The surface this binder covers belongs to a bacterial globin of the protozoan/cyanobacterial family. It runs from a glycine- and proline-containing loop, across a stretch that mixes leucines with charged residues, to the helices near the globin's C-terminus.

Target sequence: MNLYQLAGGSAALHRMTRTFLAKAQTDPLLAEMFAGKDDHAEHIAGYFIMNFGGPDDYLRDRGDLRFLLRQHVGLHIAEVQRARWLELMTESAHETGMPEAFIAVFVQYLQGTSHTTVQVSNLSPDQARAMLGG

Starting binder, 66 residues with two helices: SKLLEFVIKIYKIFIKIKKKTLKKLKKKKDSGKLSEEDYYFIRAKFNIIEHGIVAIMLEINKKDQQ

Co-folded model of the target and the binder:
């Protein structure tokens, strides 16, 4: 059973990321960053579906890892924002009924990806172009 | 740095290999010669490796700025 199946498939992952987005859009630390990004929950879920071994038709027209990372260039994400993001996503996993076995692996995965995202958010445009294209 | 430039080159080569390999495997999946589950499993592994390369590249970049 891969992580996609363990999470409960596409419907479960989309429920989790929609719950997360609603939390983030009203959170004092994150609300400004997520303002006006109503389709972001679908992007995050699509990315999880692809990386956890599920079918991923949602990212066909939206690109790959480089595209996802490039959307964060220039945001200058603070460590407190990274930690809050992780807290809210973890809360959302619990609230939508994800199995504890999934959550344990998921949180570990998020530690790595959230660290990468912070580093990308502080790249200059020239550095981003050199490393990530675009 | 020369090391950062080298890792960036490795990453670009990896992307080329990933795209070419997944294109061939997708044809096998679409023709029934490879299961959908196996295709998605292999793609997920390529994506994990890609993220690792990016993480390495970013750590080297961080060291170059210290």
């Amino acid at each position: 059973m891969n992580l996609y199946q363990l999470a409960g498939g596409s419907a479960a992952l989309h429920r989790m990321t929609r719950t997360f987005l609603a939390k983030a859009q009203t959170d004092p630390l994150l609300a400004e960053m997520f303002a006006g990004k109503d389709d972001h929950a679908e992007h995050i879920a699509g990315y999880f579906i692809m990386n956890f071994g599920g079918p991923d038709d949602y990212l066909r027209d939206r690109g790959d890892l480089r595209f996802l990372l490039r959307q964060h260039v220039g945001l200058h994400i603070a460590e407190v924002q990274r930690a809050r993001w992780l807290e809210l996503m973890t809360e959302s996993a619990h609230e939508t009924g994800m199995p504890e076995a999934f959550i344990a692996v998921f949180v570990q995965y998020l530690q790595g990806t959230s660290h990468t995202t912070v580093q990308v958010s502080n790249l200059s445009p020239d550095q981003a172009r050199a490393m990530l294209g675009g | 740095s020369k090391l950062l430039e080298f890792v960036i080159k490795i990453y670009k080569i990896f992307i080329k290999i990933k795209k070419k390999t997944l294109k061939k495997l997708k044809k096998k999946k679409d023709s029934g010669k490879l299961s959908e589950e196996d295709y998605y499993f292999i793609r997920a592994k390529f994506n994990i490796i890609e993220h690792g390369i990016v993480a390495i590249m970013l750590e080297i970049n961080k060291k170059d700025q210290q």

Every structure and binding effect described here is inferred by computation, and none is observed in an experiment. Each step places one or more mutations in the parent, meaning the best binder so far, and is judged against it.

Binder K26, in the first helix, has no lasting contact with the target. What does K26R do? The variant scores level with the parent, which stays unchanged. The arginine only grazes target D56, so exchanging one positive side chain for another seems to matter little here.

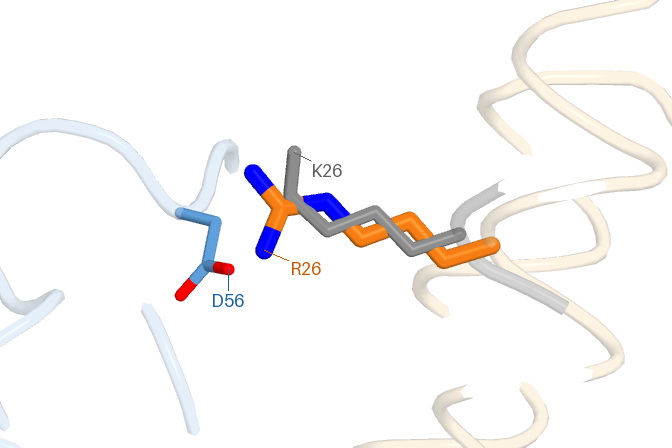
K26R beside target D56, with the old side chain gray, the new one orange and target residues blue, as in all the close-ups. The close-ups each come from a single predicted structure, whose polar contacts are dashed; only those that persist from model to model count as bonds in the text.

V54, in the binder's second helix, lightly brushes target L65, L69 and T116. How does V54M fare? It is predicted to bind more weakly and is dropped. Methionine reaches target L69 and L132, so the new contacts do not explain the loss. The longer, more flexible side chain may cost more to hold in place than it returns.

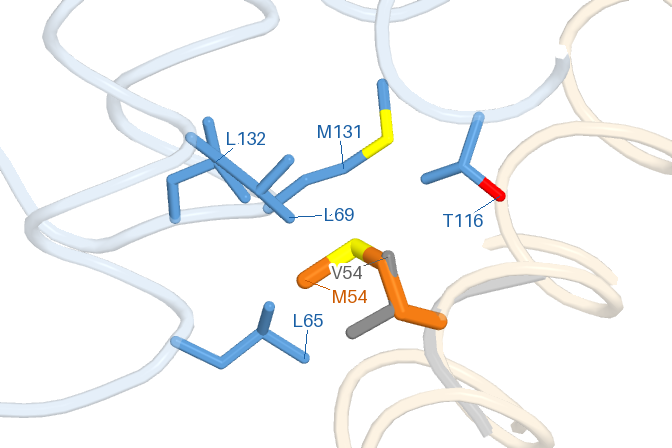
V54M with target L65, L69, T116, M131 and L132.

Binder K26 and I48 make no consistent target contact, while M57 in the second helix lies against target M131. What follows from K26R/I48N/M57K? The combination is predicted to be severely damaging and is discarded. R26 sits near the similarly charged target R60, N48 grazes target N51, and binder I15 leaves target R66. K57 still meets target M131 and hydrogen-bonds to its backbone, but brings a charge to a formerly nonpolar contact. That is a plausible cost, though the mutations cannot be separated here.

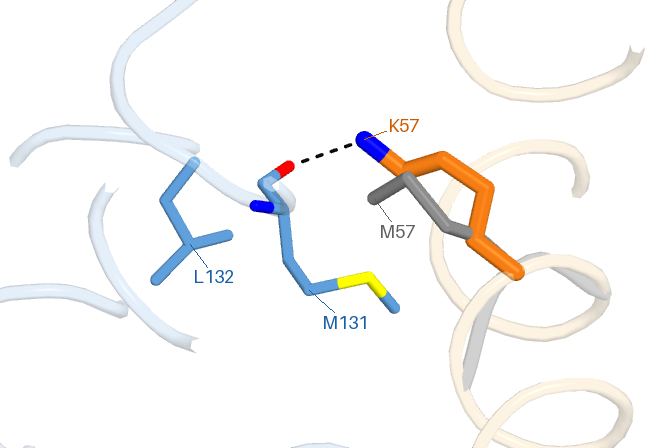
M57K with target M131 and L132.

Y11, in the binder's first helix, rests against target R66. What happens with Y11W? The variant scores below the parent, so tyrosine stays. Tryptophan keeps R66 and adds target L132, and binder V54 and L58 gain nonpolar contacts. However, binder I8 loses target A130, and binder H51 loses its hydrogen bond to target T116. The larger ring probably shifts the way both helices sit.

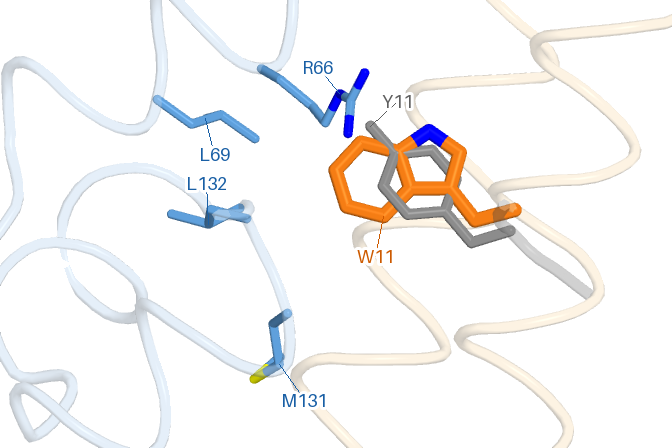
Y11W with target R66, L69, M131 and L132.

In the binder's first helix, K19 is close to the positive target R66 and K26 is free of the target; M57 contacts target M131. Where does K19D/K26R/M57K land? It scores far below the parent and is set aside. D19 finds no stable partner, R26 skims target D57, and K57 again bonds to the backbone of target M131, while binder N61 loses its hydrogen bond to target Q127. Suspicion of M57K grows, although K19D could contribute.

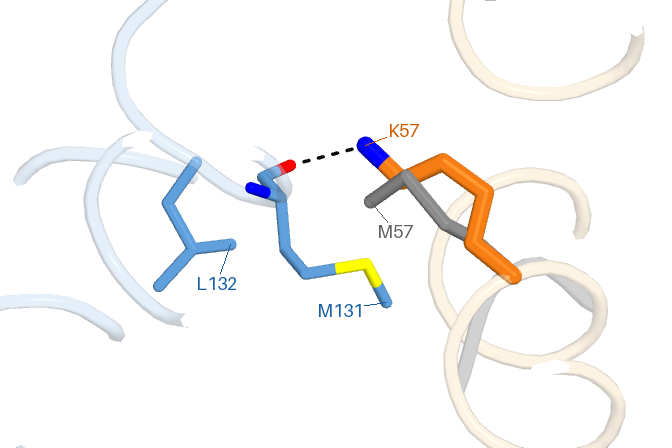
M57K with target M131 and L132.

K18 in the binder's first helix has no regular partner. In the second, R43 hydrogen-bonds to the backbone of target G54, and K62 just reaches target Q119. What is the effect of K18M/R43V/K62E? This variant is predicted to bind more tightly and becomes the parent. M18 settles against target D64, V43 against M50 and E62 against Q119. Binder L4 now meets target M131, and binder Y39 and Y40 engage target D56, Y39 through a hydrogen bond. These gains apparently outweigh the lost hydrogen bonds to target G54 and, from binder N47, to target N51. No single mutation can be credited.

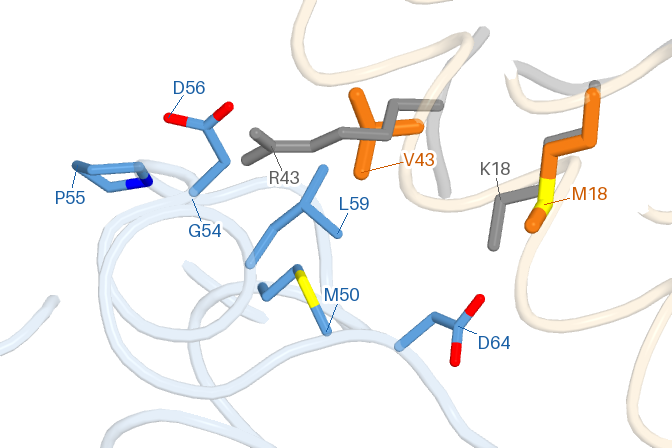
R43V and K18M with target M50, G54, P55, D56, L59 and D64.

In the binder's second helix, Y40 covers target G54, P55 and D56, E50 touches target L65 near the negative D64, and M57 meets target M131. What comes of Y40N/E50A/M57K? Predicted binding is much worse, and the parent stands. N40 retains only G54, A50 loses touch with the target, and K57 makes the same backbone bond as before. Contacts also shift elsewhere, with binder I8 leaving target M131 and H51 leaving target L65. Lost surface at 40 and 50 could be responsible, as could the lysine.

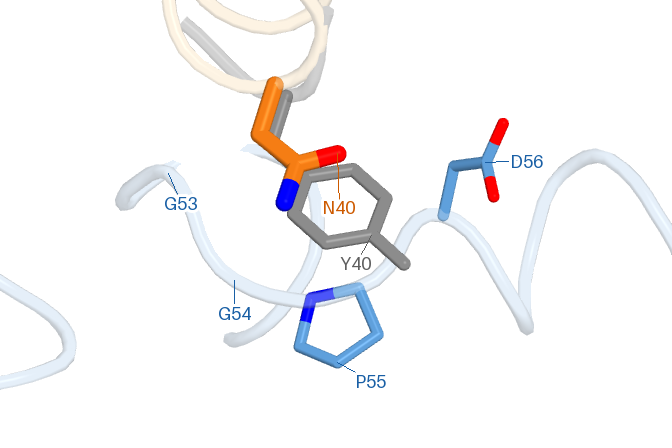
Y40N with target G53, G54, P55 and D56.

Binder Y39, in the second helix, leans on target D56 and hydrogen-bonds to it. How does Y39P compare? It is predicted to be highly damaging and is rejected. The variant cannot be placed reliably on the target, so there are no new contacts to read. Proline lacks both the tyrosine hydroxyl and the backbone NH used in helical hydrogen bonding, so it may harm the contact and the helix together.

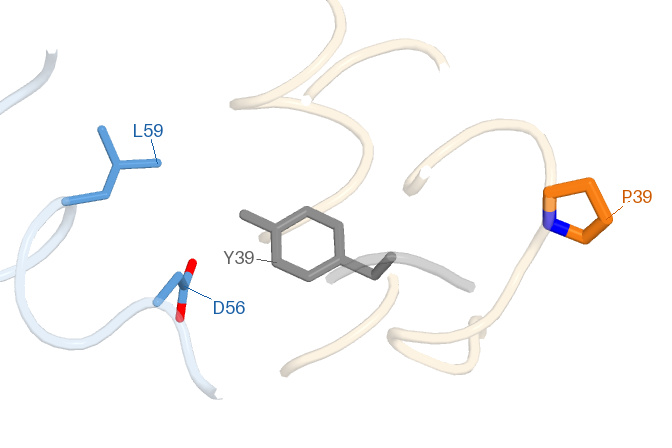
Y39P, superimposed on the parent's pose, with target D56 and L59.

Along the binder's second helix, E50 lies by target D64 and L65, L58 nestles among target T116, Q119, V120 and L123, and Q65 skims target Q127. What does E50I/L58M/Q65E bring? The variant is predicted to bind far more weakly and is not kept. I50 holds on to L65 and E65 hydrogen-bonds to Q127, but M58 loses T116. Binder L4, M18 and H51 also give up contacts, while others form. Leucine's branched shape may fit its site better, but the loss belongs to the whole set.

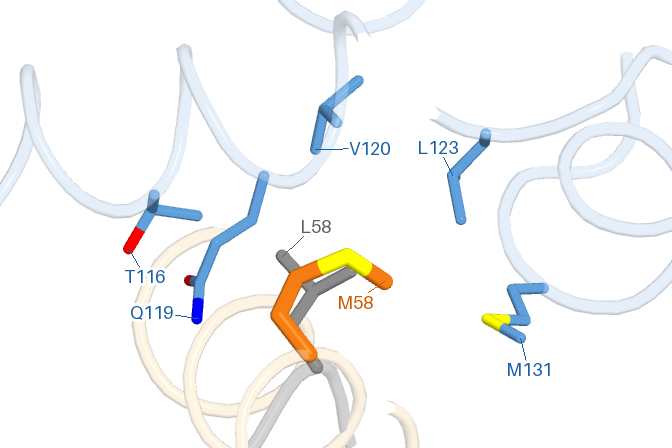
L58M with target T116, Q119, V120, L123 and M131.

Binder N47, in the second helix, makes only glancing contact with target M50 and N51. What about N47L? It is predicted to bind worse, so asparagine remains. Leucine presses more fully against both residues, and binder K19 forms a salt bridge with target D64. Yet binder M18, Y40 and V43 lose target D64, D56 and M50 respectively, and binder K26 nears the positive target R60. A closer local fit seems to come at the neighbors' expense.

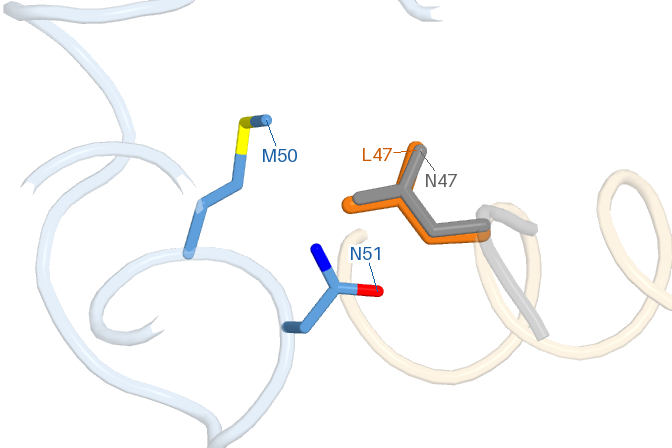
N47L with target M50 and N51.

Q65, near the binder's C-terminus, is in marginal contact with target Q127. What does Q65M do? It is predicted to be tolerated, with no clear gain, and the parent is retained. Methionine grazes Q127 just as glutamine does, suggesting that this edge position contributes little with either side chain.

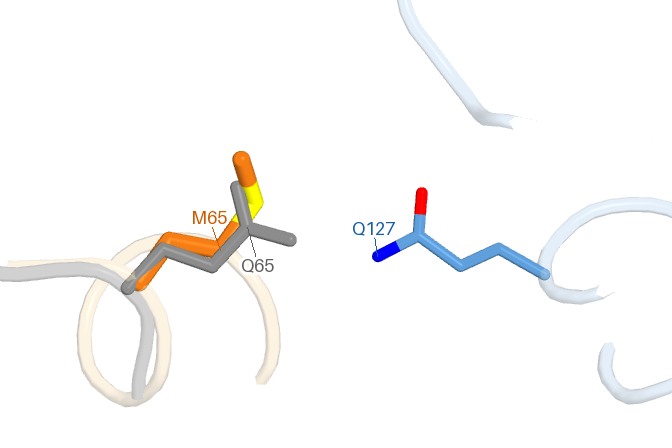
Q65M with target Q127.

Binder Y11 rests on target R66, K12 brushes target A130, and Y39 bonds to target D56. How does Y11S/K12E/Y39E turn out? It scores far below the parent and is abandoned. No trustworthy bound arrangement emerges. Removing aromatic rings from both helices and putting a negative charge by D56 are plausible causes, though their shares are unknown.

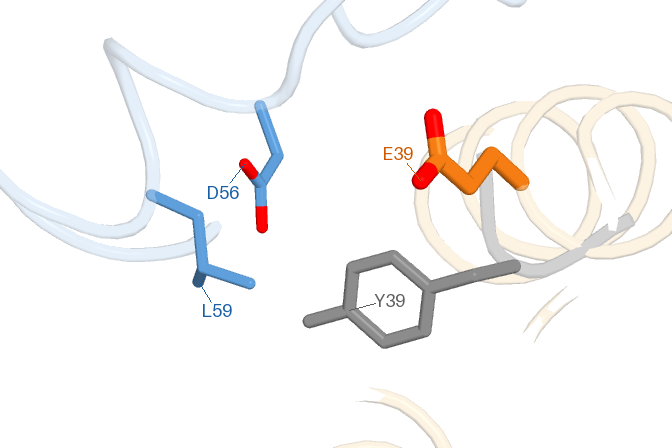
Y39E, superimposed on the parent's pose, with target D56 and L59.

In the current parent, I48 of the second helix just touches target N51. What happens with I48N alone? The mutation is predicted to be advantageous and is carried forward into a new parent. Asparagine touches N51 no more firmly, while binder V43 gains target L59. The contacts explain little, though a small adjustment in how the helix sits is possible. The result also suggests that I48N was not behind the drop with K26R/I48N/M57K, although the parent there differs.

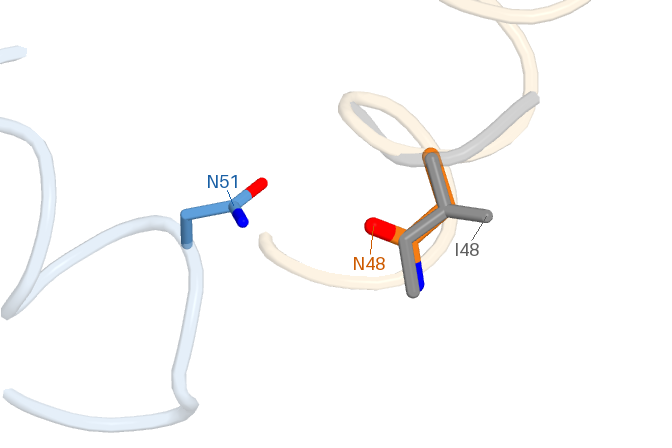
I48N with target N51.

Binder M18 lies against target D64, V43 against target M50 and L59, and M57 against target M131. What results from M18E/V43N/M57K? The variant is predicted to bind much more weakly and is discarded. Its position on the target is too uncertain to interpret. All three mutations replace nonpolar side chains with polar or charged ones, and E18 could repel D64, so any of them might contribute.

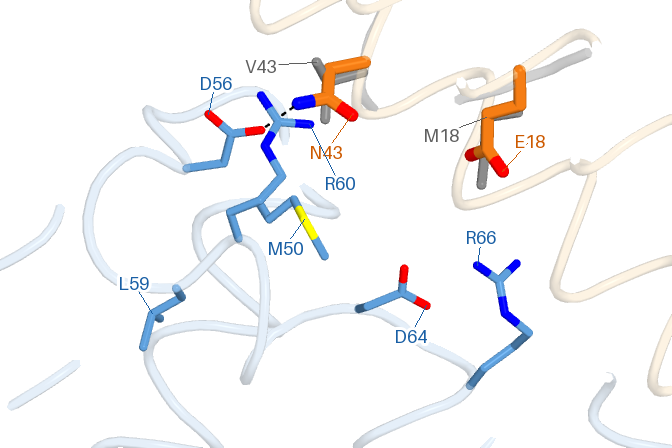
V43N and M18E with target M50, D56, L59, R60, D64 and R66.

Binder Y40 spreads across the target loop at G54, P55 and D56. How does Y40K fare? The predicted damage is large, and tyrosine is kept. Lysine touches only G54, despite the acidic D56 nearby. Binder V43 also loses target L59, and binder E50 loses its packing against target D64. Since asparagine here likewise reached only G54, the loop appears to need a broad ring more than a complementary charge.

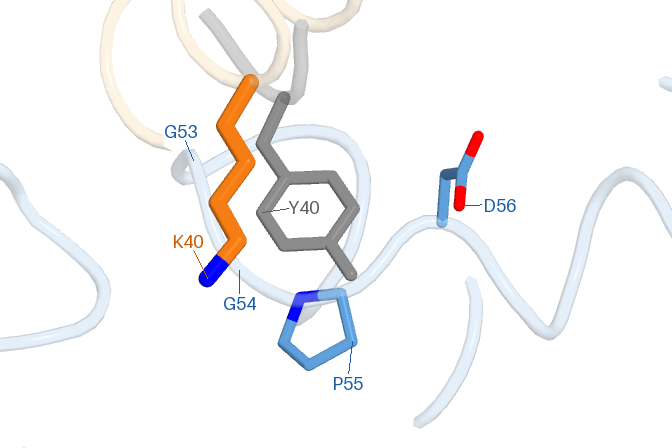
Y40K with target G53, G54, P55 and D56.

Binder K19 sits near target R66, and both are positive. What does K19D do on its own? It scores below the parent and is not adopted. The short aspartate hardly reaches R66 and forms no salt bridge. Meanwhile, binder Y40 loses target D56, V43 loses target L59, and E50 loses a hydrogen bond to the backbone of target R66. Reversing the charge apparently gains too little to offset these shifts.

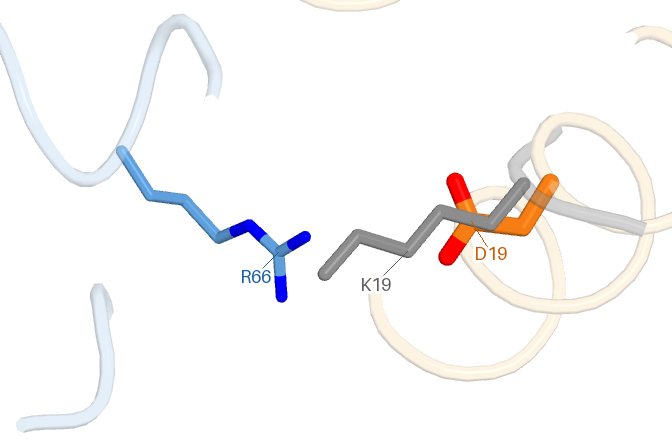
K19D with target R66.

Binder V43 fits against target M50 and L59. What is the result of V43W? Predicted binding is far weaker, so valine stays. Tryptophan contacts M50 and N51 but not L59, binder Y39 loses its hold on target D56, and binder M18 leaves target D64. The bulky ring probably props this end of the helix away from the target.

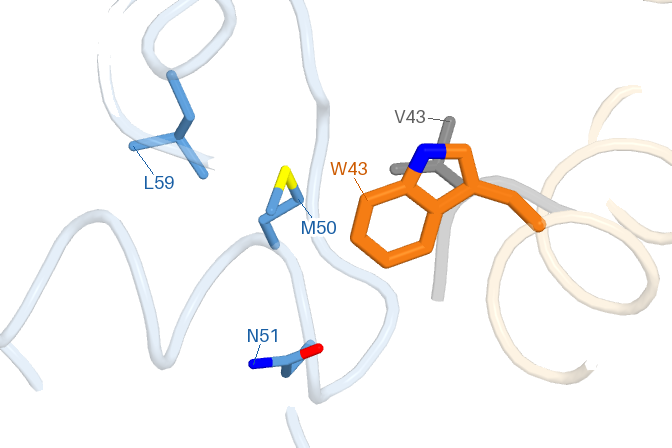
V43W with target M50, N51 and L59.

The best design overall is the starting binder with K18M/R43V/I48N/K62E. It is predicted to bind better than the start, and its interface is modelled with confidence.

Final sequence: SKLLEFVIKIYKIFIKIMKKTLKKLKKKKDSGKLSEEDYYFIVAKFNNIEHGIVAIMLEINEKDQQ

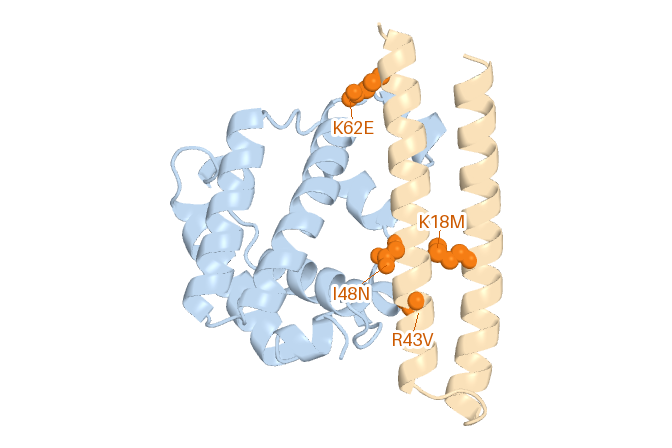
The whole final complex, with the target pale blue, the binder pale orange and side chains that differ from the start shown as orange spheres.

At the target's G54–D56 loop, the predictions favor tyrosines at binder positions 39 and 40, one to hydrogen-bond with D56 and the other to cover the loop. Beside them, position 43 suits a compact nonpolar side chain against target M50 and L59, and asparagine is preferred to leucine at 47 and to isoleucine at 48. In the middle, the favored design sets Y11 on target R66, M18 on D64, E50 by L65 and the R66 backbone, and V54 on L69, with H51 hydrogen-bonded to T116.

Toward the target's C-terminus, it keeps nonpolar L4, I8 and M57 around target M131 and L58 among T116, Q119, V120 and L123, while N61 and E62 hydrogen-bond to Q127 and Q119. Support for M18, V43 and E62 as improvements is joint, and binder positions 26 and 65 seem indifferent to the single substitutions tried.

The predictions argue against larger side chains at binder positions 11, 43 and 54, proline at 39, lysine at 40 and aspartate at 19. Lysine at 57 is also suspect, since every variant carrying it scores far below its parent, though it is never tried alone. On this surface, an added contact or a seemingly better charge match tends not to be favored when it displaces contacts already in place.